Scientist: The target is a DUF4326 domain-containing protein: MTLIRPRRITRQRTRGWRKPAAAVIVDRTSRWGNPFTVAAALAASEDQARALCREQYRRWITEAVPGQPDVLGSGRRTFDRRWVRAHLHELRGRVLCCPCPAGSPCHADVLGELADLCA

The starting binder is this nanobody: QVQLAESGGGLVQAGGSLRLSCAASGRTENLIQIGWFRQAPGKERDFVAGILVYSGLQYYADSVKGRFTITRDNYKNTLYLQMDSLKPEDTAVYYCKGLAYGAETLGLYDVWGQGTLVTVSS

Modelled complex:
Amino acid sequence: MTLIRPRRITRQRTRGWRKPAAAVIVDRTSRWGNPFTVAAALAASEDQARALCREQYRRWITEAVPGQPDVLGSGRRTFDRRWVRAHLHELRGRVLCCPCPAGSPCHADVLGELADLCA
Amino acid sequence: QVQLAESGGGLVQAGGSLRLSCAASGRTENLIQIGWFRQAPGKERDFVAGILVYSGLQYYADSVKGRFTITRDNYKNTLYLQMDSLKPEDTAVYYCKGLAYGAETLGLYDVWGQGTLVTVSS
Repeated sequence: MTLIRPRRITRQRTRGWRKPAAAVIVDRTSRWGNPFTVAAALAASEDQARALCREQYRRWITEAVPGQPDVLGSGRRTFDRRWVRAHLHELRGRVLCCPCPAGSPCHADVLGELADLCA
Repeated sequence: QVQLAESGGGLVQAGGSLRLSCAASGRTENLIQIGWFRQAPGKERDFVAGILVYSGLQYYADSVKGRFTITRDNYKNTLYLQMDSLKPEDTAVYYCKGLAYGAETLGLYDVWGQGTLVTVSS
């Protein structure tokens, strides 16, 4: 029997919903969060904002843009790309949980891709 | 920090053209996105057009696509909005907005210009 395991699931706000025990929270309540927010994005739609935030996260975490800080503050938290890169191996094969709708762009896609490249 | 100042607003007849400018100053190397929003009387601010600074990718709201062109002169640190085929419904205060990261303390922040009024008469 082959189990189909999604790489990513949507965190629900409904009463009674619980995260699967094996999933990792990667929204902005955790160190895995994306400092680039949908609310701050310059976008025409929410999905465009999500795509922009994913792209900004990818460039930041991979150090594609020279001179960006290693630590970015956003809201009540700081996010450290060095910590993320050092711990990416912990996400290999794990289901990633975020509030983004299924099929919408999310930085969890970047985390999953990078984690699966870890040797 | 980054500061933004708009200019170029005014009165123009429907079907006409106008070009807005947004001069960016300060730590402009820290810009991530820059673009235009507008607010018509009694309405919320709406996105008009933007640029991803690193890639130069330009993108538009559906209501202005094909009529408005956003460009950026990196040498002058100036953002432009060329508005053609103007309609009375384009009447609004136009705002420049940037998303940037701070040099020392604050992380990500957005910054707004003061706005420039565009009135399109019928």

Colleague: Every structure and outcome here is predicted by computer, with nothing measured in a lab.

Scientist: In the first round, is the binder's I34M variant a weaker or stronger partner than our baseline, the starting design?

Colleague: Far weaker, the prediction says. I34, in CDR1, only grazes target L42, and with methionine the binder has no reliable placement. Isoleucine's branched shape may support the binder's own fold.

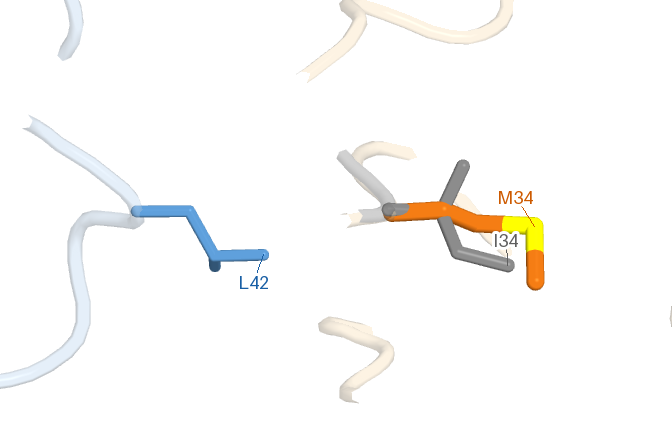
I34M beside target L42, with the old side chain gray, the new one orange and target residues blue. Here and below, any dashes link polar atoms that lie close in one sampled model; the text counts only contacts that most of the models share.

Scientist: If we make S55H, do we lose affinity?

Colleague: Yes, predicted affinity falls sharply. S55, in CDR2, just brushes target R59. A histidine ring may be hard to accommodate there, though the modelled complex is too uncertain to show it.

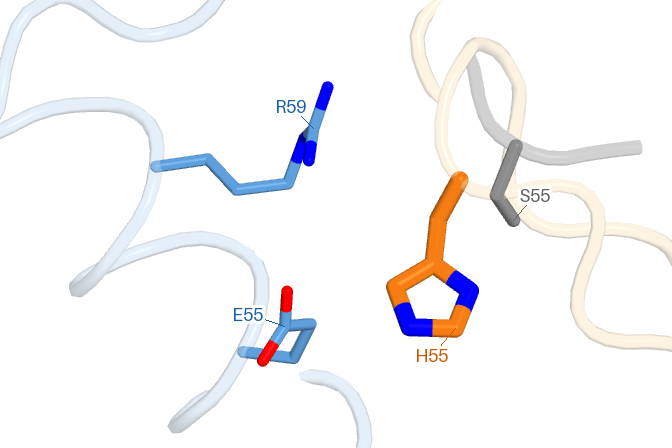
S55H with target E55 and R59.

Scientist: Does I32H+L52K gain affinity?

Colleague: No, it greatly reduces predicted affinity. Binder I32 lies against target Q56, and binder L52 against the target's own L52, both on a helix. The variant finds no convincing pose. Making these greasy side chains polar is plausibly costly, but either change could be responsible.

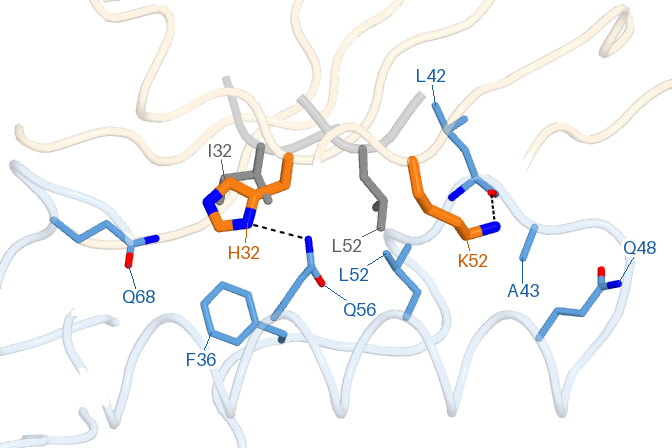
I32H+L52K with target residues including F36, L52 and Q56.

Scientist: True or false: compared with the baseline, I34F changes binding very little.

Colleague: False; predicted binding deteriorates badly. Phenylalanine grazes target L42 just as isoleucine does, so the contacts don't explain it. With methionine also failing, I infer a need for isoleucine's particular shape.

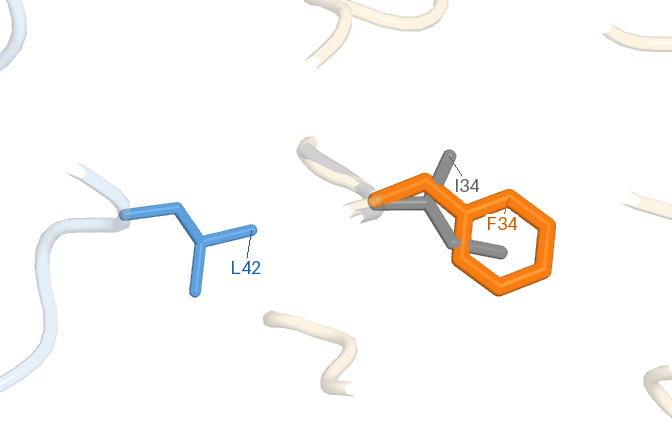
I34F beside target L42.

Scientist: Could you check whether Y101F gives the target a stronger partner?

Colleague: An equivalent one is predicted, so Y101 stays. Either CDR3 ring rests on target Q68 and P69. Phenylalanine adds target F36 and L72, while binder I32 shifts from target Q56 to F36. The hydroxyl seems dispensable here.

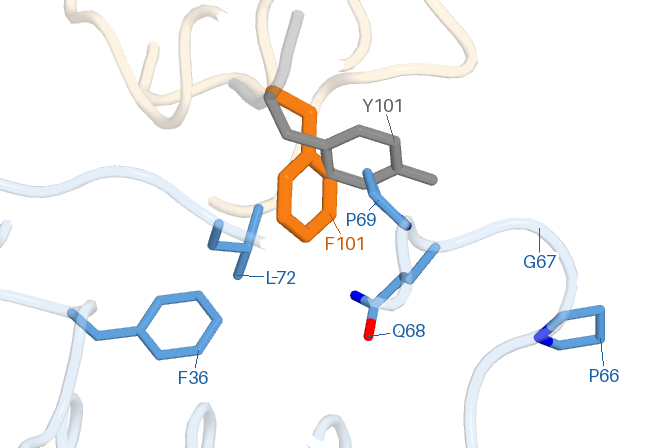
Y101F with target F36, Q68, P69 and L72.

Scientist: Is the effect of Y54F on affinity positive, negative, or null?

Colleague: Negative, as modelled. Y54, in CDR2, touches target R59 and V65 and hydrogen-bonds to the backbone of target A64. Phenylalanine keeps only the V65 contact, suggesting that this hydroxyl helps seat the ring.

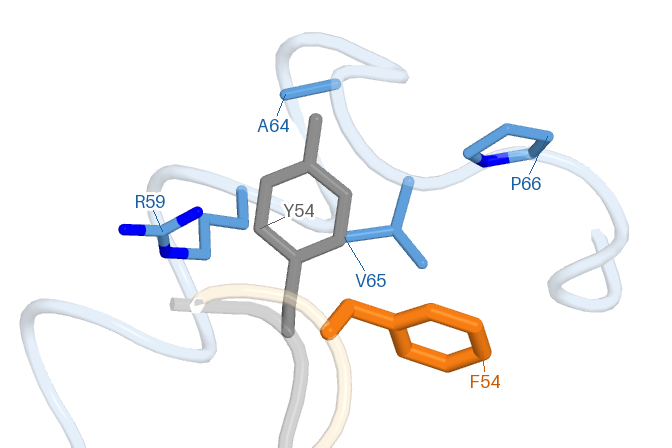
Y54F with target R59, A64, V65 and P66.

Scientist: Is the Y59N variant a weaker or stronger partner?

Colleague: Neither, by the prediction, so Y59 stays. Asparagine preserves the hydrogen bond to target L42's backbone and the contact with target Q48, but stops packing against target L42 and L52. New contacts may compensate: binder L52 reaches target Q56, and binder Y54 reaches target P66.

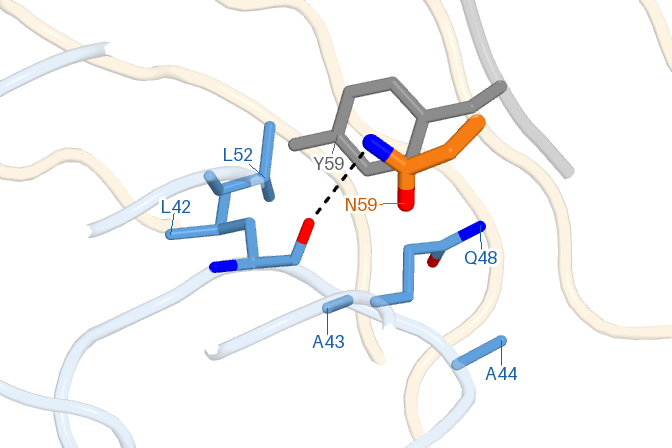
Y59N with target L42, Q48 and L52.

Scientist: Do we lose affinity with L108Y?

Colleague: Yes, a large loss is expected. L108, in CDR3, nestles against target P35 and F36 and shares a backbone hydrogen bond with target G73. Tyrosine yields no dependable complex, perhaps because its longer, rigid side chain cannot fit while that bond holds.

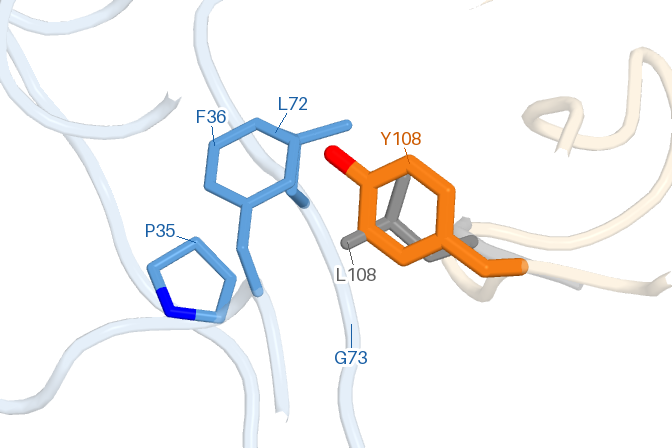
L108Y with target P35, F36, L72 and G73.

Scientist: Does L99K+Y101F bring a gain in affinity?

Colleague: No, computed affinity drops steeply, and the binder's placement becomes uncertain. Since Y101F alone is neutral, suspicion falls on the lysine. Binder L99 lightly touches target A40 and L42, nonpolar neighbors that offer a charge little compensation for leaving water.

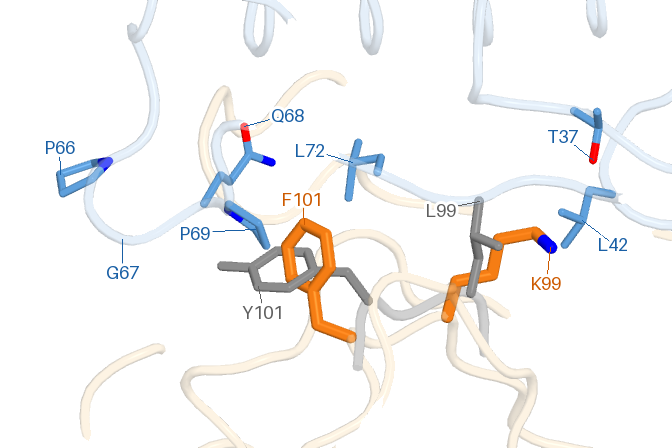
L99K+Y101F with target residues including L42, Q68 and P69.

Scientist: True or false: K97M+L99H leaves binding much as it is.

Colleague: False; modelled binding is far worse, with no trustworthy pose. Binder K97 leans on target L42 and donates a hydrogen bond to target A40's backbone, which methionine's side chain cannot do. Histidine also brings polarity beside those nonpolar residues. The two effects can't be separated.

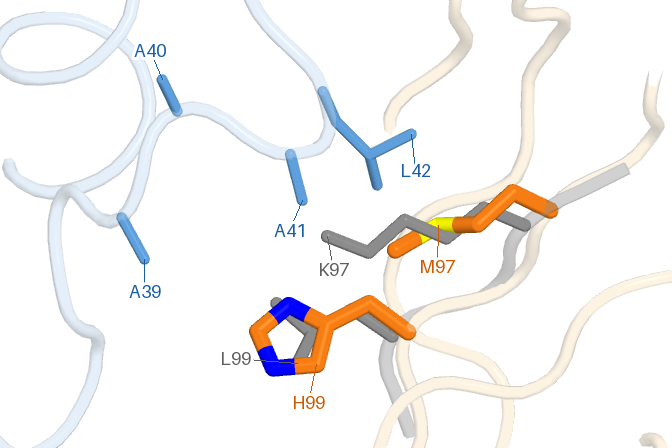
K97M+L99H with target A39, A40, A41 and L42.

Scientist: Does I32Y give the target a stronger partner than the baseline?

Colleague: Yes, a stronger one is predicted, and it becomes the baseline. Tyrosine keeps the contact with target Q56 and reaches target F36, plausibly benefiting from packing between aromatic rings. Binder Y101 also meets that F36, and binder L99 settles against target A40 and L42.

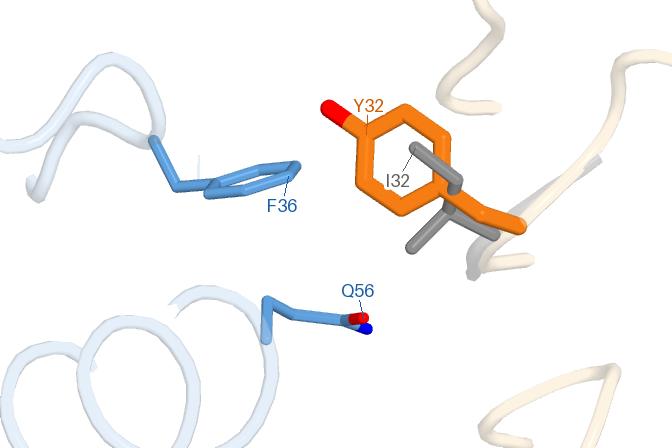
I32Y with target F36 and Q56.

Scientist: Is the effect of L57S+G107F positive, negative, or null?

Colleague: Positive for predicted affinity, so both join the baseline. Binder position 57 makes no lasting target contact either way. Binder G107 scarcely reaches target G73, whereas phenylalanine covers target G73, S74 and T78. Binder L106 gains packing with target P69 and a backbone hydrogen bond with G73, although binder Y101 loses target F36 and a hydrogen bond to target Q68. The added ring looks the likelier cause, but neither change is tested alone.

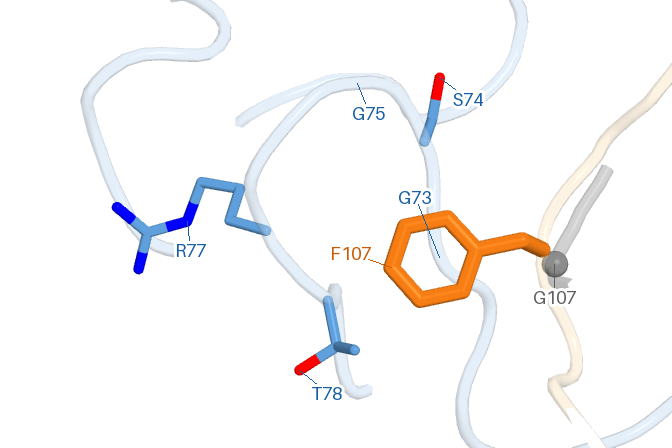
G107F with target G73, S74, G75, R77 and T78.

Scientist: Is the D110L variant a weaker or stronger partner?

Colleague: Stronger, it appears from the prediction, and it is carried forward. The CDR3 aspartate has no stable target contact, while leucine rests on target A40, a nonpolar spot that probably suits it better than a charge. Binder Y32 trades a backbone hydrogen bond to target Q56 for packing and a hydrogen bond with target Q68. Target A40 loses its hydrogen bond from binder K97 and its packing with binder L99.

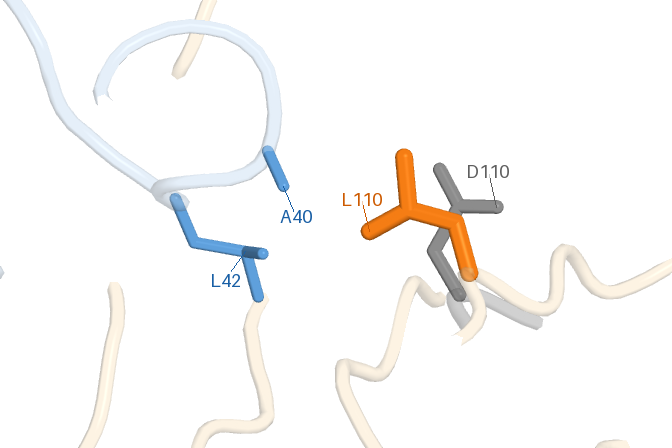
D110L with target A40 and L42.

Scientist: If we make Y54N+Y59W, does affinity fall?

Colleague: No, predicted affinity is kept, and the baseline stands. By now binder Y54 only leans on target V65, as does asparagine. Tryptophan reproduces binder Y59's hydrogen bond to target L42's backbone and its packing with target L42, Q48 and L52, so little is given up.

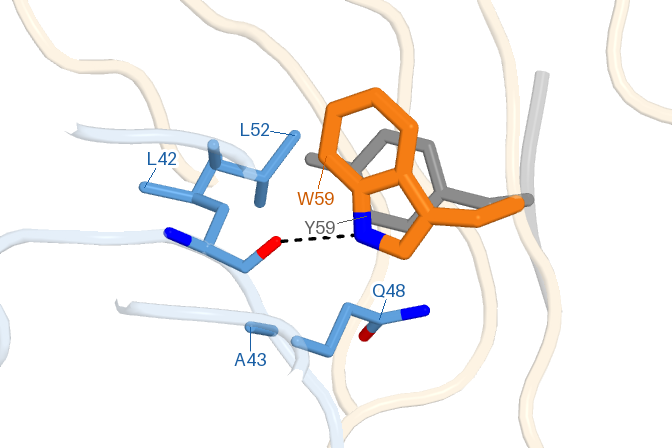
Y59W with target L42, A43, Q48 and L52.

Scientist: Is Y54D a gain-of-affinity change?

Colleague: No, computed affinity is about the same, so Y54 stays. Aspartate retains target V65, forms a salt bridge with target R59 and hydrogen-bonds to target Q56 and Q68. However, binder Y32 loses its bond to Q68, and binder Y59 and L106 release target Q48 and P69, respectively. Those losses, and the cost of stripping water from a charge, may cancel the gains.

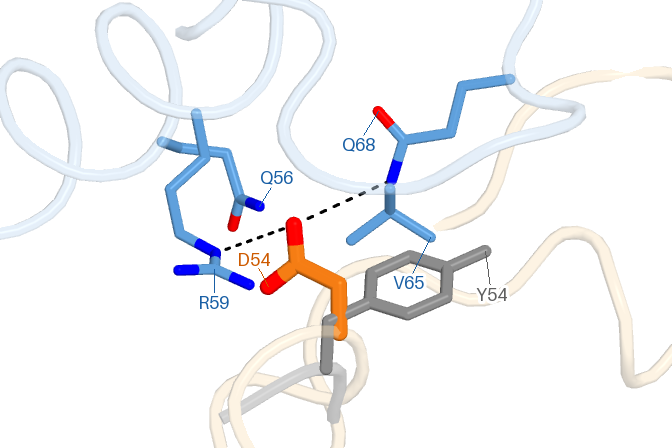
Y54D with target Q56, R59, V65 and Q68.

Scientist: True or false: this round's S55V changes binding very little.

Colleague: True, as predicted, so serine stays. Valine sits more fully against target R59, and binder Y32 picks up target L72, without evident benefit. Given histidine's result on the starting design, there may be room only for compact side chains.

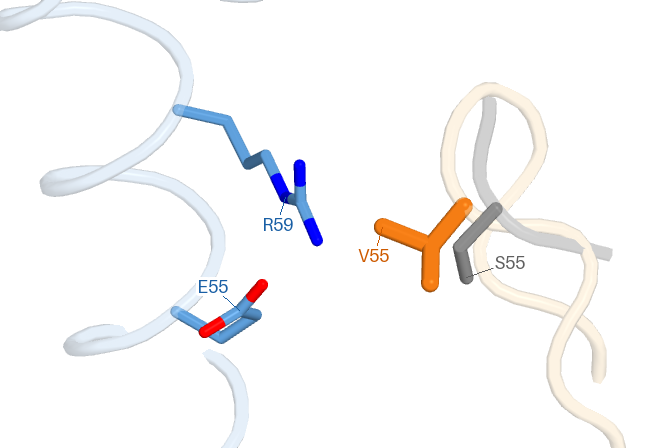
S55V with target E55 and R59.

Scientist: Can you tell whether Y32F makes a stronger partner?

Colleague: An equivalent one is expected, so Y32 stays. Phenylalanine gives up target Q68, hydrogen bond included, but keeps target F36 and meets target Q56 and L72. That suggests the ring matters more than the hydroxyl.

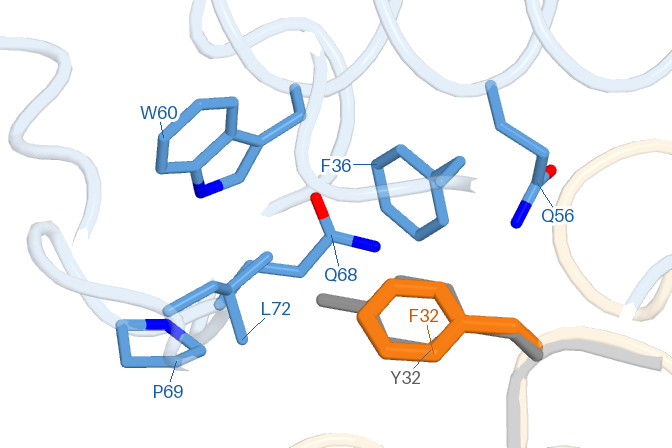
Y32F with target residues including F36, Q56, Q68 and L72.

Scientist: Is the effect of Y101T+L110I on affinity positive, negative, or null?

Colleague: Negative in the prediction, so neither is kept. Binder Y101 covers target P69 and L72, whereas threonine hardly reaches L72, and binder Y32 loses its hydrogen bond to target Q68. Isoleucine still touches target A40, so the missing ring is the likelier cause, though the pair leaves that unproven.

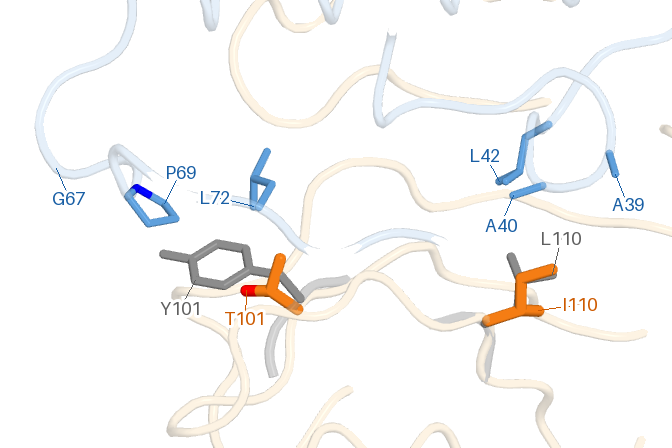
Y101T+L110I with target residues including A40, P69 and L72.

Scientist: Which design is best overall?

Colleague: The one carrying I32Y+L57S+G107F+D110L, predicted to bind far better than the start, with a confidently modelled interface: QVQLAESGGGLVQAGGSLRLSCAASGRTENLYQIGWFRQAPGKERDFVAGILVYSGSQYYADSVKGRFTITRDNYKNTLYLQMDSLKPEDTAVYYCKGLAYGAETLFLYLVWGQGTLVTVSS

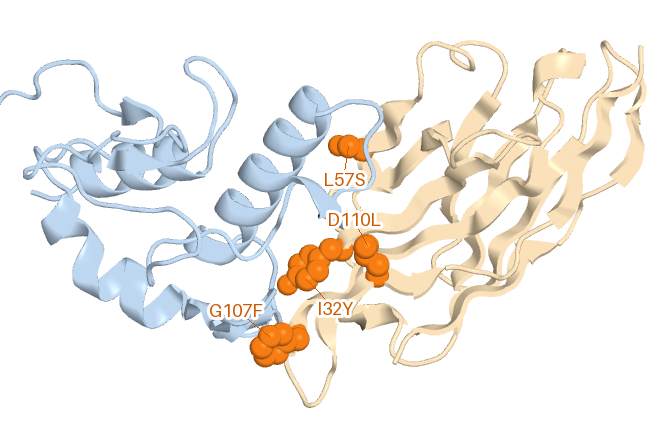
The final complex, with the target pale blue, the binder pale orange and side chains that differ from the start as orange spheres.

Scientist: So what does this target want from a binder?

Colleague: The predictions favor nonpolar packing secured by hydrogen bonds to the target's backbone. Target L42 is surrounded by binder Q33, F37, F47, Y59 and K97, with Q33 and Y59 bonding to its backbone. Asparagine or tryptophan at 59 can keep that bond. Binder L106 and L108 likewise bond to the backbone of target G73.

Around those anchors, they favor aromatic rings at binder 32, against target F36, and probably at 101 and 107, along the target's stretch from P69 to T78. Leucine suits binder 108 and 110, isoleucine 34, and something compact 55. Binder 54 appears to prefer a side chain able to hydrogen-bond, although a salt bridge there brings no net gain.

They disfavor methionine or phenylalanine at binder 34, histidine at 55 and tyrosine at 108. Less certainly, since those changes come in pairs, they also argue against putting charge at binder 52 or 99, beside the target's nonpolar side chains.